Scientist: A tryptophan stands out on one of the target's helices. The target is an ATP-dependent RNA helicase PRP5/DDX46/KHDC4 KH domain-containing protein, and we start from a 68-residue minibinder.

Target: MGEHYEGELEINDFPLNARWKVTHKETLGPISEWTGAAITTRGQFFPSGKVPGPGDRKLYLFIQGPTEQSVNRAKAELKRVLEDITNPN

Starting binder: SDEDAEFIELLYLFIKYLNNNASDEEFEELISLIERMQQRNQNEGNDEALDELLDRIMEIIIRKARRQ

This is the structural model for those sequences.
Amino acid sequence: MGEHYEGELEINDFPLNARWKVTHKETLGPISEWTGAAITTRGQFFPSGKVPGPGDRKLYLFIQGPTEQSVNRAKAELKRVLEDITNPN
Amino acid sequence: SDEDAEFIELLYLFIKYLNNNASDEEFEELISLIERMQQRNQNEGNDEALDELLDRIMEIIIRKARRQ
Repeated sequence: MGEHYEGELEINDFPLNARWKVTHKETLGPISEWTGAAITTRGQFFPSGKVPGPGDRKLYLFIQGPTEQSVNRAKAELKRVLEDITNPN
Repeated sequence: SDEDAEFIELLYLFIKYLNNNASDEEFEELISLIERMQQRNQNEGNDEALDELLDRIMEIIIRKARRQ
């Protein structure tokens, strides 16, 4: 019954190319299959200097899995993808 | 429909961007629109043609933005 675990990874402040890569199905599909976690994009992009209104959230990845390890592994892999793109060398 | 209006807005902003006529605000609107369309398609749809179109448009945008 309590086999549902959740995690979030905020991505709003990453550059465009990183945000697009990490939300792309070719990135999310393999990670989801490998970890067993489901990953969906939620929220909205807010440029620097803008804040979300009531009920709105900055862009983030919502991660759900059958175990805490599944969620943690997916989050770690997503962070790795973001770091690889943001740190190009 | 709201979806048709959204697609027309995408084309309008994308063409303006390609012609170097998009303001910074219009560029951010273009990106936000593409991201919202992708998010909706992933959450509610499975339109592979739309996914491919959005991917192609975004790749063009990213390549052009790198040159600037």

How do they meet?

Colleague: That tryptophan is the target's Trp20. The binder's Ile34 and Gln38, on helix 2, and Met58 and Ile62, on helix 3, lie against it. Every structure and outcome here is a computed prediction, with no laboratory measurement behind it.

Scientist: The first round makes three replacements on helix 3: D51W, D55Y and I62V. Does the binder bind better?

Colleague: No, it is predicted to bind worse, and no reliable pose emerges. Asp51 gives up a salt bridge with the target's Lys25, and Asp55 its hydrogen bonds to Trp20 and His24. Bulky rings may suit this polar patch poorly, but Ile62 also shrinks, so the cause is unresolved.

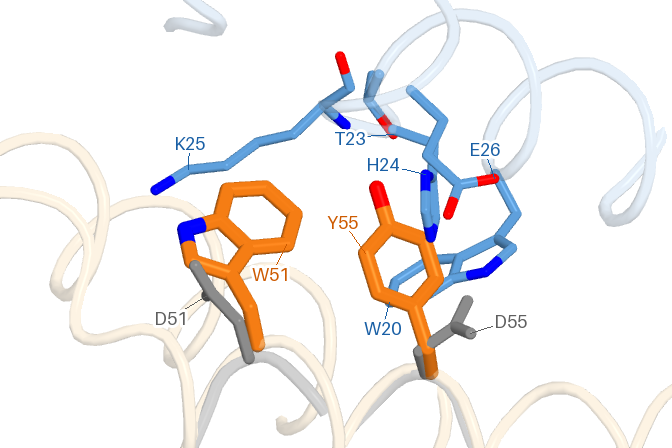
D55Y and D51W overlaid on the earlier pose near Trp20, His24 and Lys25, with old side chains gray, new ones orange and target residues blue. Dashes in these pictures mark polar contacts in a single prediction; only those that persist from model to model count as bonds in the text.

Scientist: Is a variant with F27N, L54I and M58F stronger than the baseline?

Colleague: No, weaker in the prediction, with an uncertain pose. Of the original residues, only Met58 rests firmly on the target, at Leu16 and Trp20. Losing Phe27 or Leu54 could also disturb the binder's own packing.

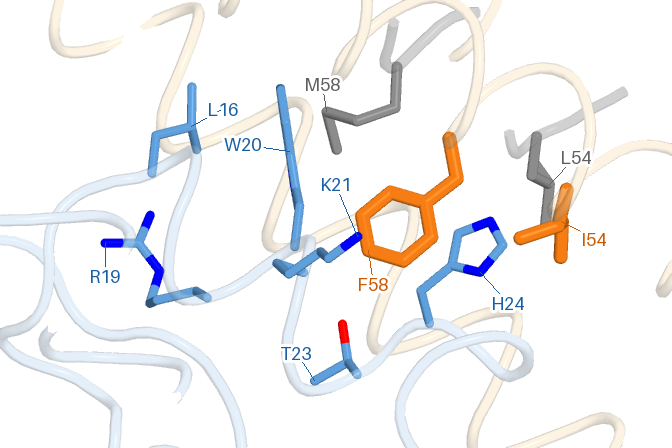
M58F and L54I near the target's Leu16 and Trp20.

Scientist: After E35R, on helix 2, does it attach better?

Colleague: No, it is expected to attach less well, and its placement is unclear. Glu35 pairs with the target's Arg19, so the replacement probably turns attraction into repulsion.

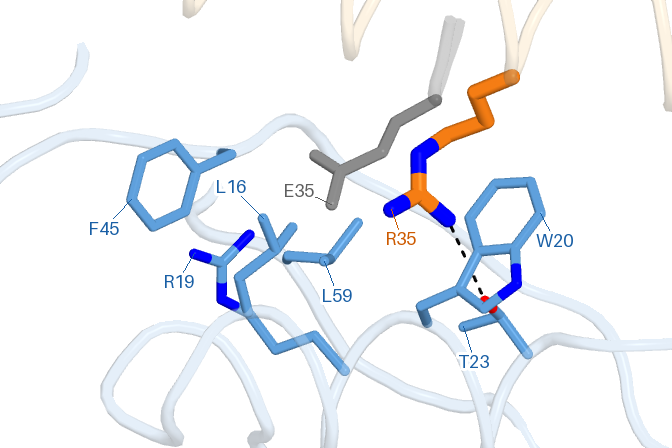
E35R beside the target's Arg19 and Trp20.

Scientist: What is the expected outcome of E28D, earlier on that helix?

Colleague: Likely comparable to the baseline. The shorter acid still touches the target's Pro47 loop. Glu28 stays.

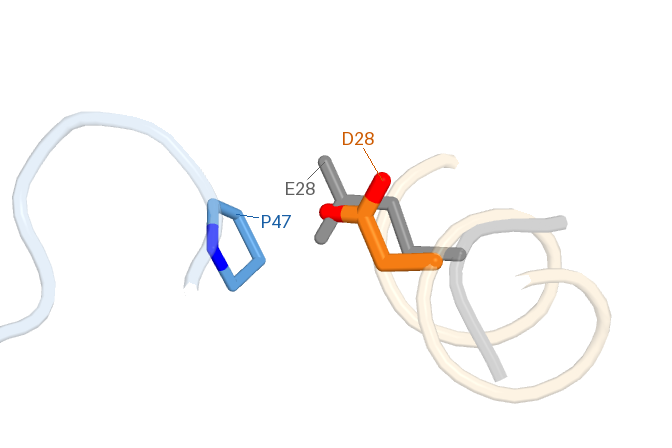
E28D beside the target's Pro47.

Scientist: Does binding improve with N43D, further along helix 2?

Colleague: No, predicted binding declines, with no dependable pose. Asn43 has no steady target contact in this baseline, so the contacts don't explain it.

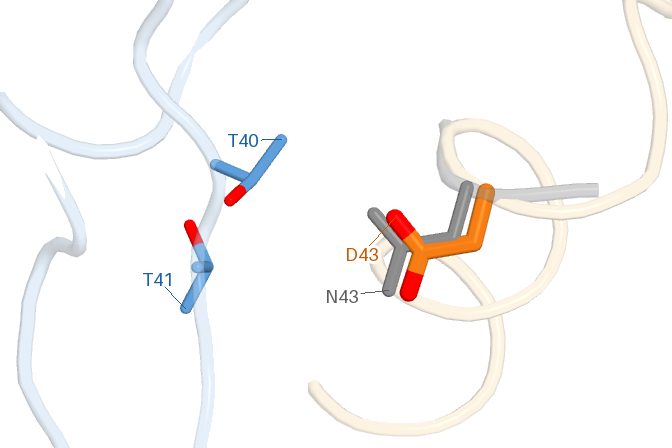
N43D overlaid on the earlier pose near the target's Thr40 and Thr41.

Scientist: Does it bind better with Q38R, also on helix 2?

Colleague: Yes, far better in the prediction. Gln38 only leans on Trp20. Arginine keeps that contact, hydrogen-bonds to the Trp20 backbone, and both packs against and hydrogen-bonds to Thr23. Its length and hydrogen-bond donors seem well suited here. The binder's Glu35 also gains contact with Trp20, and Asn43 bonds to the target's Thr41 backbone. This becomes the baseline.

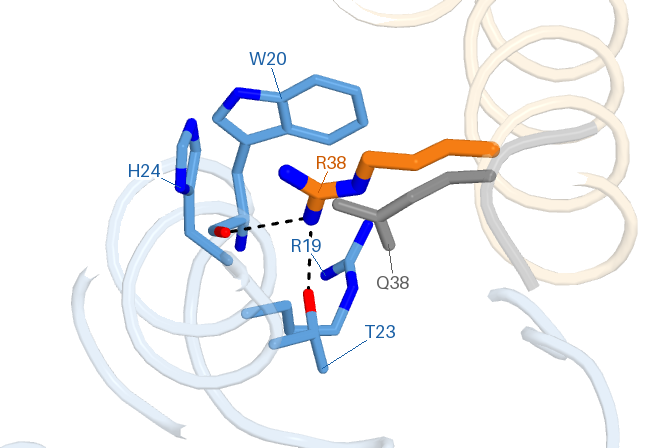
Q38R beside the target's Trp20 and Thr23.

Scientist: Is Q39K, next door, a stronger binder?

Colleague: No, the prediction is equivalent. Like glutamine, lysine lies on the target's Thr41 and bonds to the Gly43 backbone. An added contact with Arg42 brings no evident benefit, so Gln39 stays.

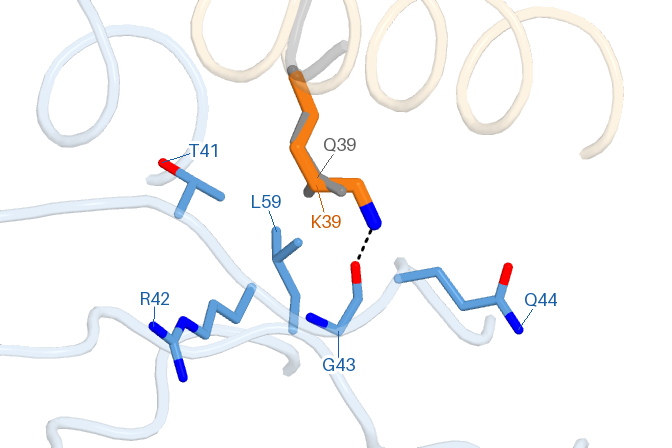
Q39K near the target's Thr41, Arg42 and Gly43.

Scientist: After E28R, Q39H and Q42D together, does it attach better?

Colleague: No, it is predicted to attach far less well. Arg28 forfeits the salt bridge that Glu28 makes with the target's Lys50 in this baseline. His39 bonds to the Thr41 backbone instead of Gly43, and Asn43 loses its own bond there. Asp42 gains a salt bridge with Lys25, but the combination still suffers.

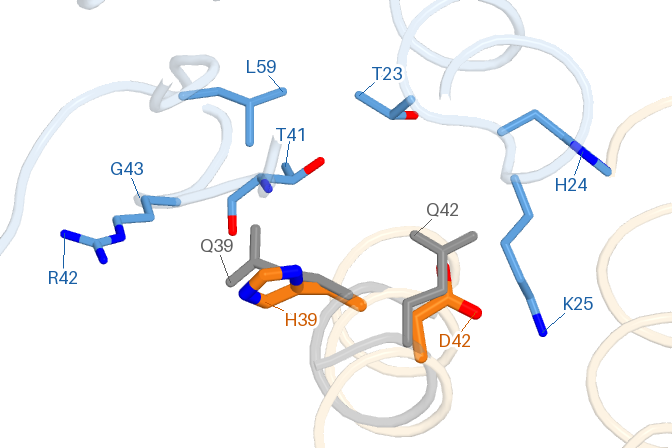
Q39H and Q42D near the target's Lys25, Thr41 and Gly43.

Scientist: What should we expect from R38N?

Colleague: Likely greatly impaired. Asparagine touches Trp20 and bonds to the Thr23 backbone, but seems too short to reproduce arginine's hold on the Trp20 backbone. Glu35 also loses contact with Trp20.

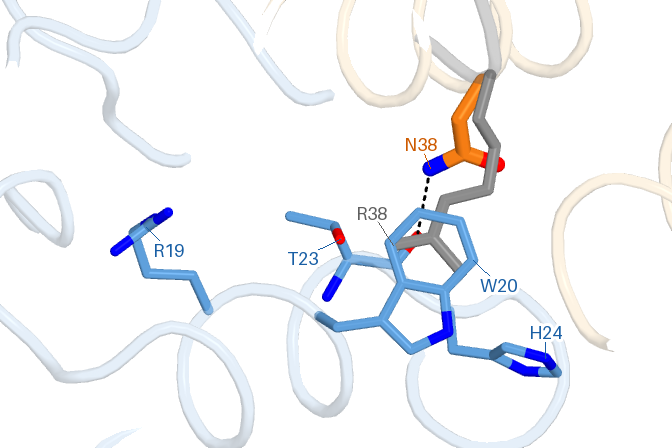
R38N beside the target's Trp20 and Thr23.

Scientist: Does S32V, on helix 2, improve binding?

Colleague: Yes, predicted binding improves. Serine has no steady partner, whereas valine settles against the target's Phe45 and Pro47. The binder's Ile31 and Glu35 now reach Phe45 too. A small hydrophobic side chain plausibly helps cover this nonpolar loop surface. Val32 joins the baseline.

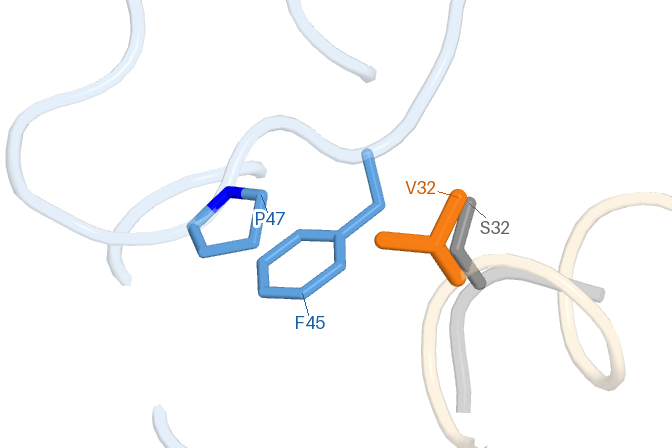
S32V beside the target's Phe45 and Pro47.

Scientist: Does it bind better with E35F?

Colleague: No, worse by the prediction. The ring lies against Leu16, Arg19, Trp20 and Leu59, but gives up the Arg19 salt bridge and the Phe45 contact. Hydrogen bonds from the binder's Asn43 to Thr41 and Asp55 to Trp20 also disappear.

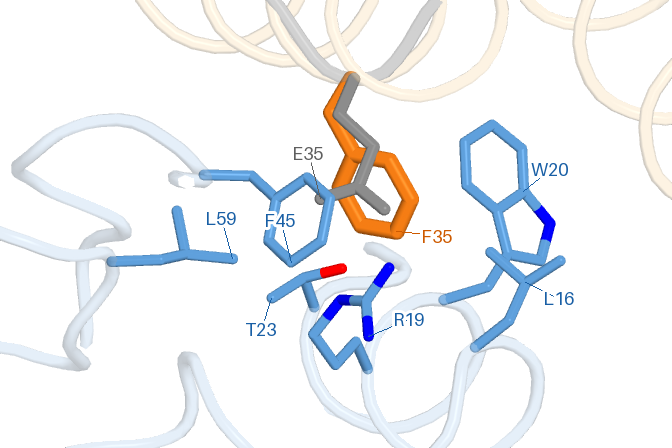
E35F among the target's Leu16, Arg19, Trp20 and Leu59.

Scientist: Is a variant combining E28D, Q39I and I62L stronger?

Colleague: Yes, it is predicted to be stronger, and all three enter the baseline. Asp28 keeps Pro47 but loses the Lys50 salt bridge. Ile39 keeps Thr41 but loses the Gly43 hydrogen bond. Leu62, on helix 3, touches Leu16 and Asn17 just as isoleucine does. Snugger nonpolar packing is possible, but the contacts don't explain the gain or single out a replacement.

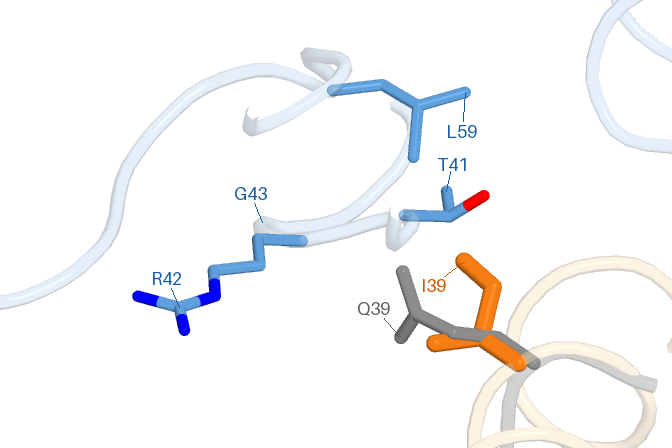
Q39I near the target's Thr41 and Gly43.

Scientist: With E35F on this baseline, does it attach better?

Colleague: No, it is expected to attach about as before. The ring again trades the salt bridge for packing, but the Asn43 and Asp55 hydrogen bonds aren't lost, and Arg38 gains packing on Thr23. The cost of this trade apparently depends on its surroundings. Glu35 stays.

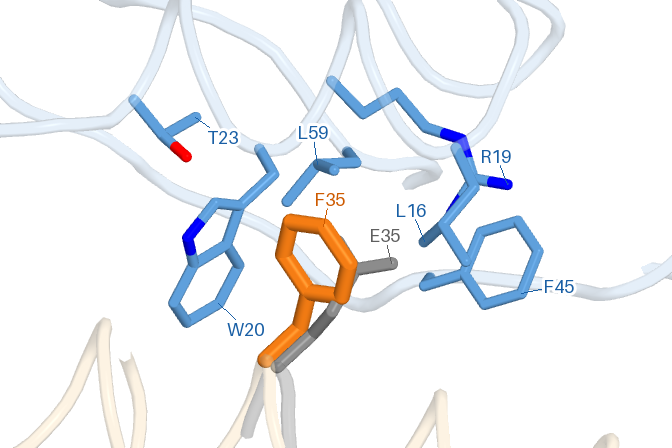
E35F near the target's Arg19, Trp20 and Thr23.

Scientist: What is the outlook for R38W?

Colleague: Likely impaired. Tryptophan preserves packing on Trp20 and His24 and the hydrogen bond to Thr23, but not the bond to the Trp20 backbone. Glu35 loses contact with Trp20, and a new contact between Ile39 and the target's Leu59 apparently doesn't compensate.

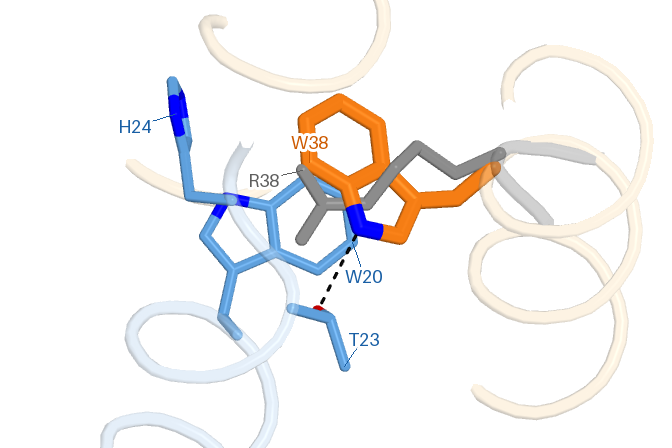
R38W beside the target's Trp20, Thr23 and His24.

Scientist: Does M58F alone improve binding?

Colleague: No, predicted binding declines sharply. Phenylalanine touches Leu16 and Trp20, as methionine does, while Glu35 loses Trp20. Those changes say little about so large a drop, though a rigid ring may fit less well than flexible methionine.

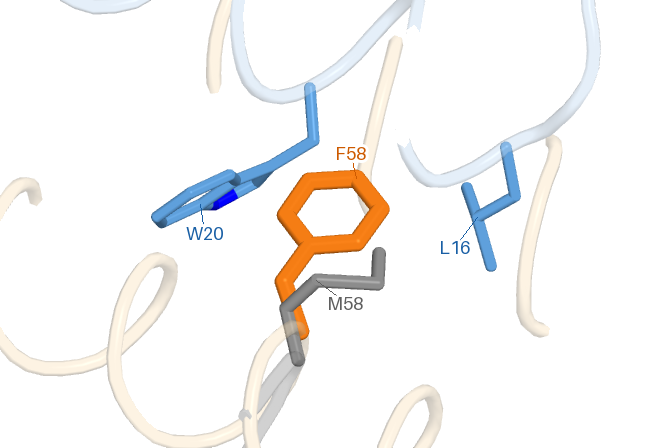
M58F beside the target's Leu16 and Trp20.

Scientist: Does it bind better with E35F, M37I and E48D together?

Colleague: No, about the same in the prediction. Phe35 makes its familiar trade, and position 37 has no steady target contact either way. Asp48, on helix 3, gains a salt bridge with Lys25, without a net benefit. None is kept.

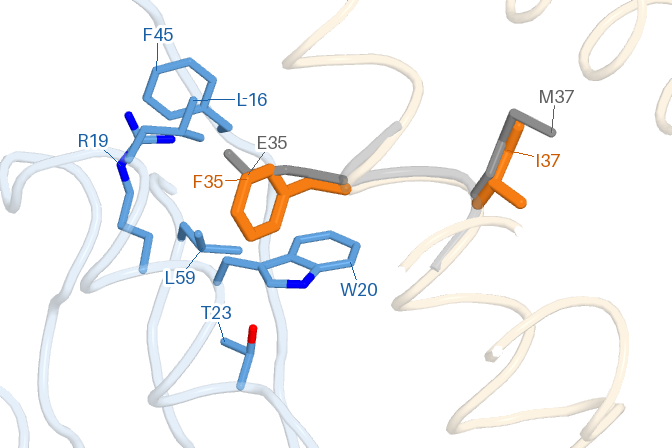
E35F and M37I, with the target's Leu16, Arg19, Trp20 and Leu59.

Scientist: Is R38Y a stronger binder?

Colleague: No, it is predicted to be weaker. Tyrosine keeps only the packing on Trp20, dropping arginine's hydrogen bonds and His24 contact. Glu35 loses Trp20, and the binder's Gln42 loses a bond to the Thr23 backbone.

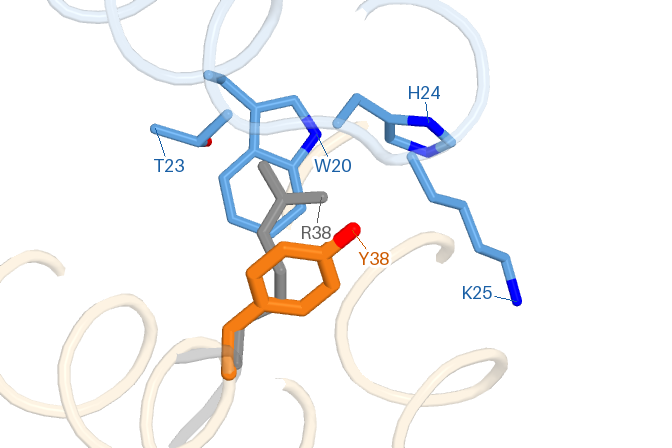
R38Y near the target's Trp20, Thr23 and His24.

Scientist: After D28A, R38K and D51M, does it attach better?

Colleague: No, it is expected to attach far less well. Ala28 still touches Pro47, and Lys38 keeps the hydrogen bonds to Trp20 and Thr23, adding one to His24. Met51 exchanges the Lys25 salt bridge for packing on Trp20. Ile39 gains Leu59, while Glu35 loses Trp20. The missing salt bridge may matter, but no single replacement can be blamed.

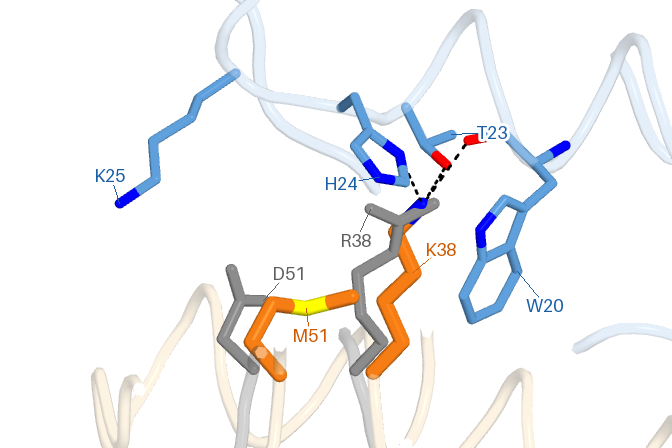
R38K and D51M near the target's Trp20, Thr23, His24 and Lys25.

Scientist: Which design comes out best overall?

Colleague: The one carrying E28D, S32V, Q38R, Q39I and I62L. It is predicted to bind far better than the start, with a confidently modelled interface.

Final binder: SDEDAEFIELLYLFIKYLNNNASDEEFDELIVLIERMRIRNQNEGNDEALDELLDRIMEIILRKARRQ

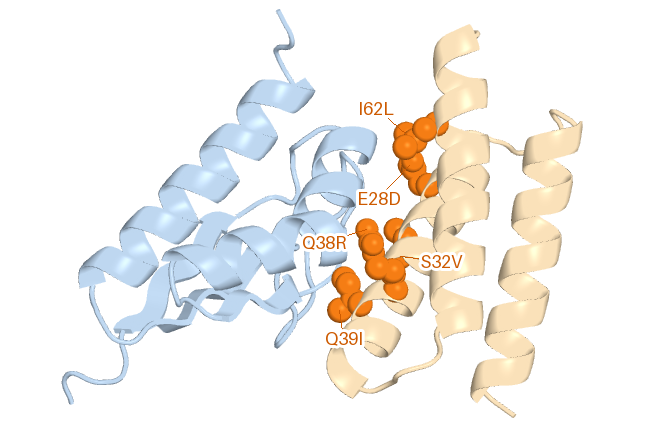
The final complex, with the target pale blue, the binder pale orange and side chains that differ from the start as orange spheres.

Scientist: So what does this target want from a binder?

Colleague: The predictions favor surrounding its Trp20 with both packing and hydrogen bonds. On the binder, that means arginine at 38, reaching the Trp20 backbone and Thr23, with Ile34 and Met58 against the tryptophan and Asp55 bonding to Trp20 and His24. Aliphatic residues at 31 and 62 cover the target's Leu16, valine at 32 suits Phe45 and Pro47, and Ile39 rests on Thr41 while Asn43 bonds to its backbone. Around these, the binder's Glu25, Glu35 and Asp51 pair with the target's Lys50, Arg19 and Lys25, respectively.

The predictions argue against asparagine or aromatic rings at 38, phenylalanine at 58, arginine at 35 and aspartate at 43. Phenylalanine at 35 at best breaks even, and both combinations that remove Asp51 fare worse.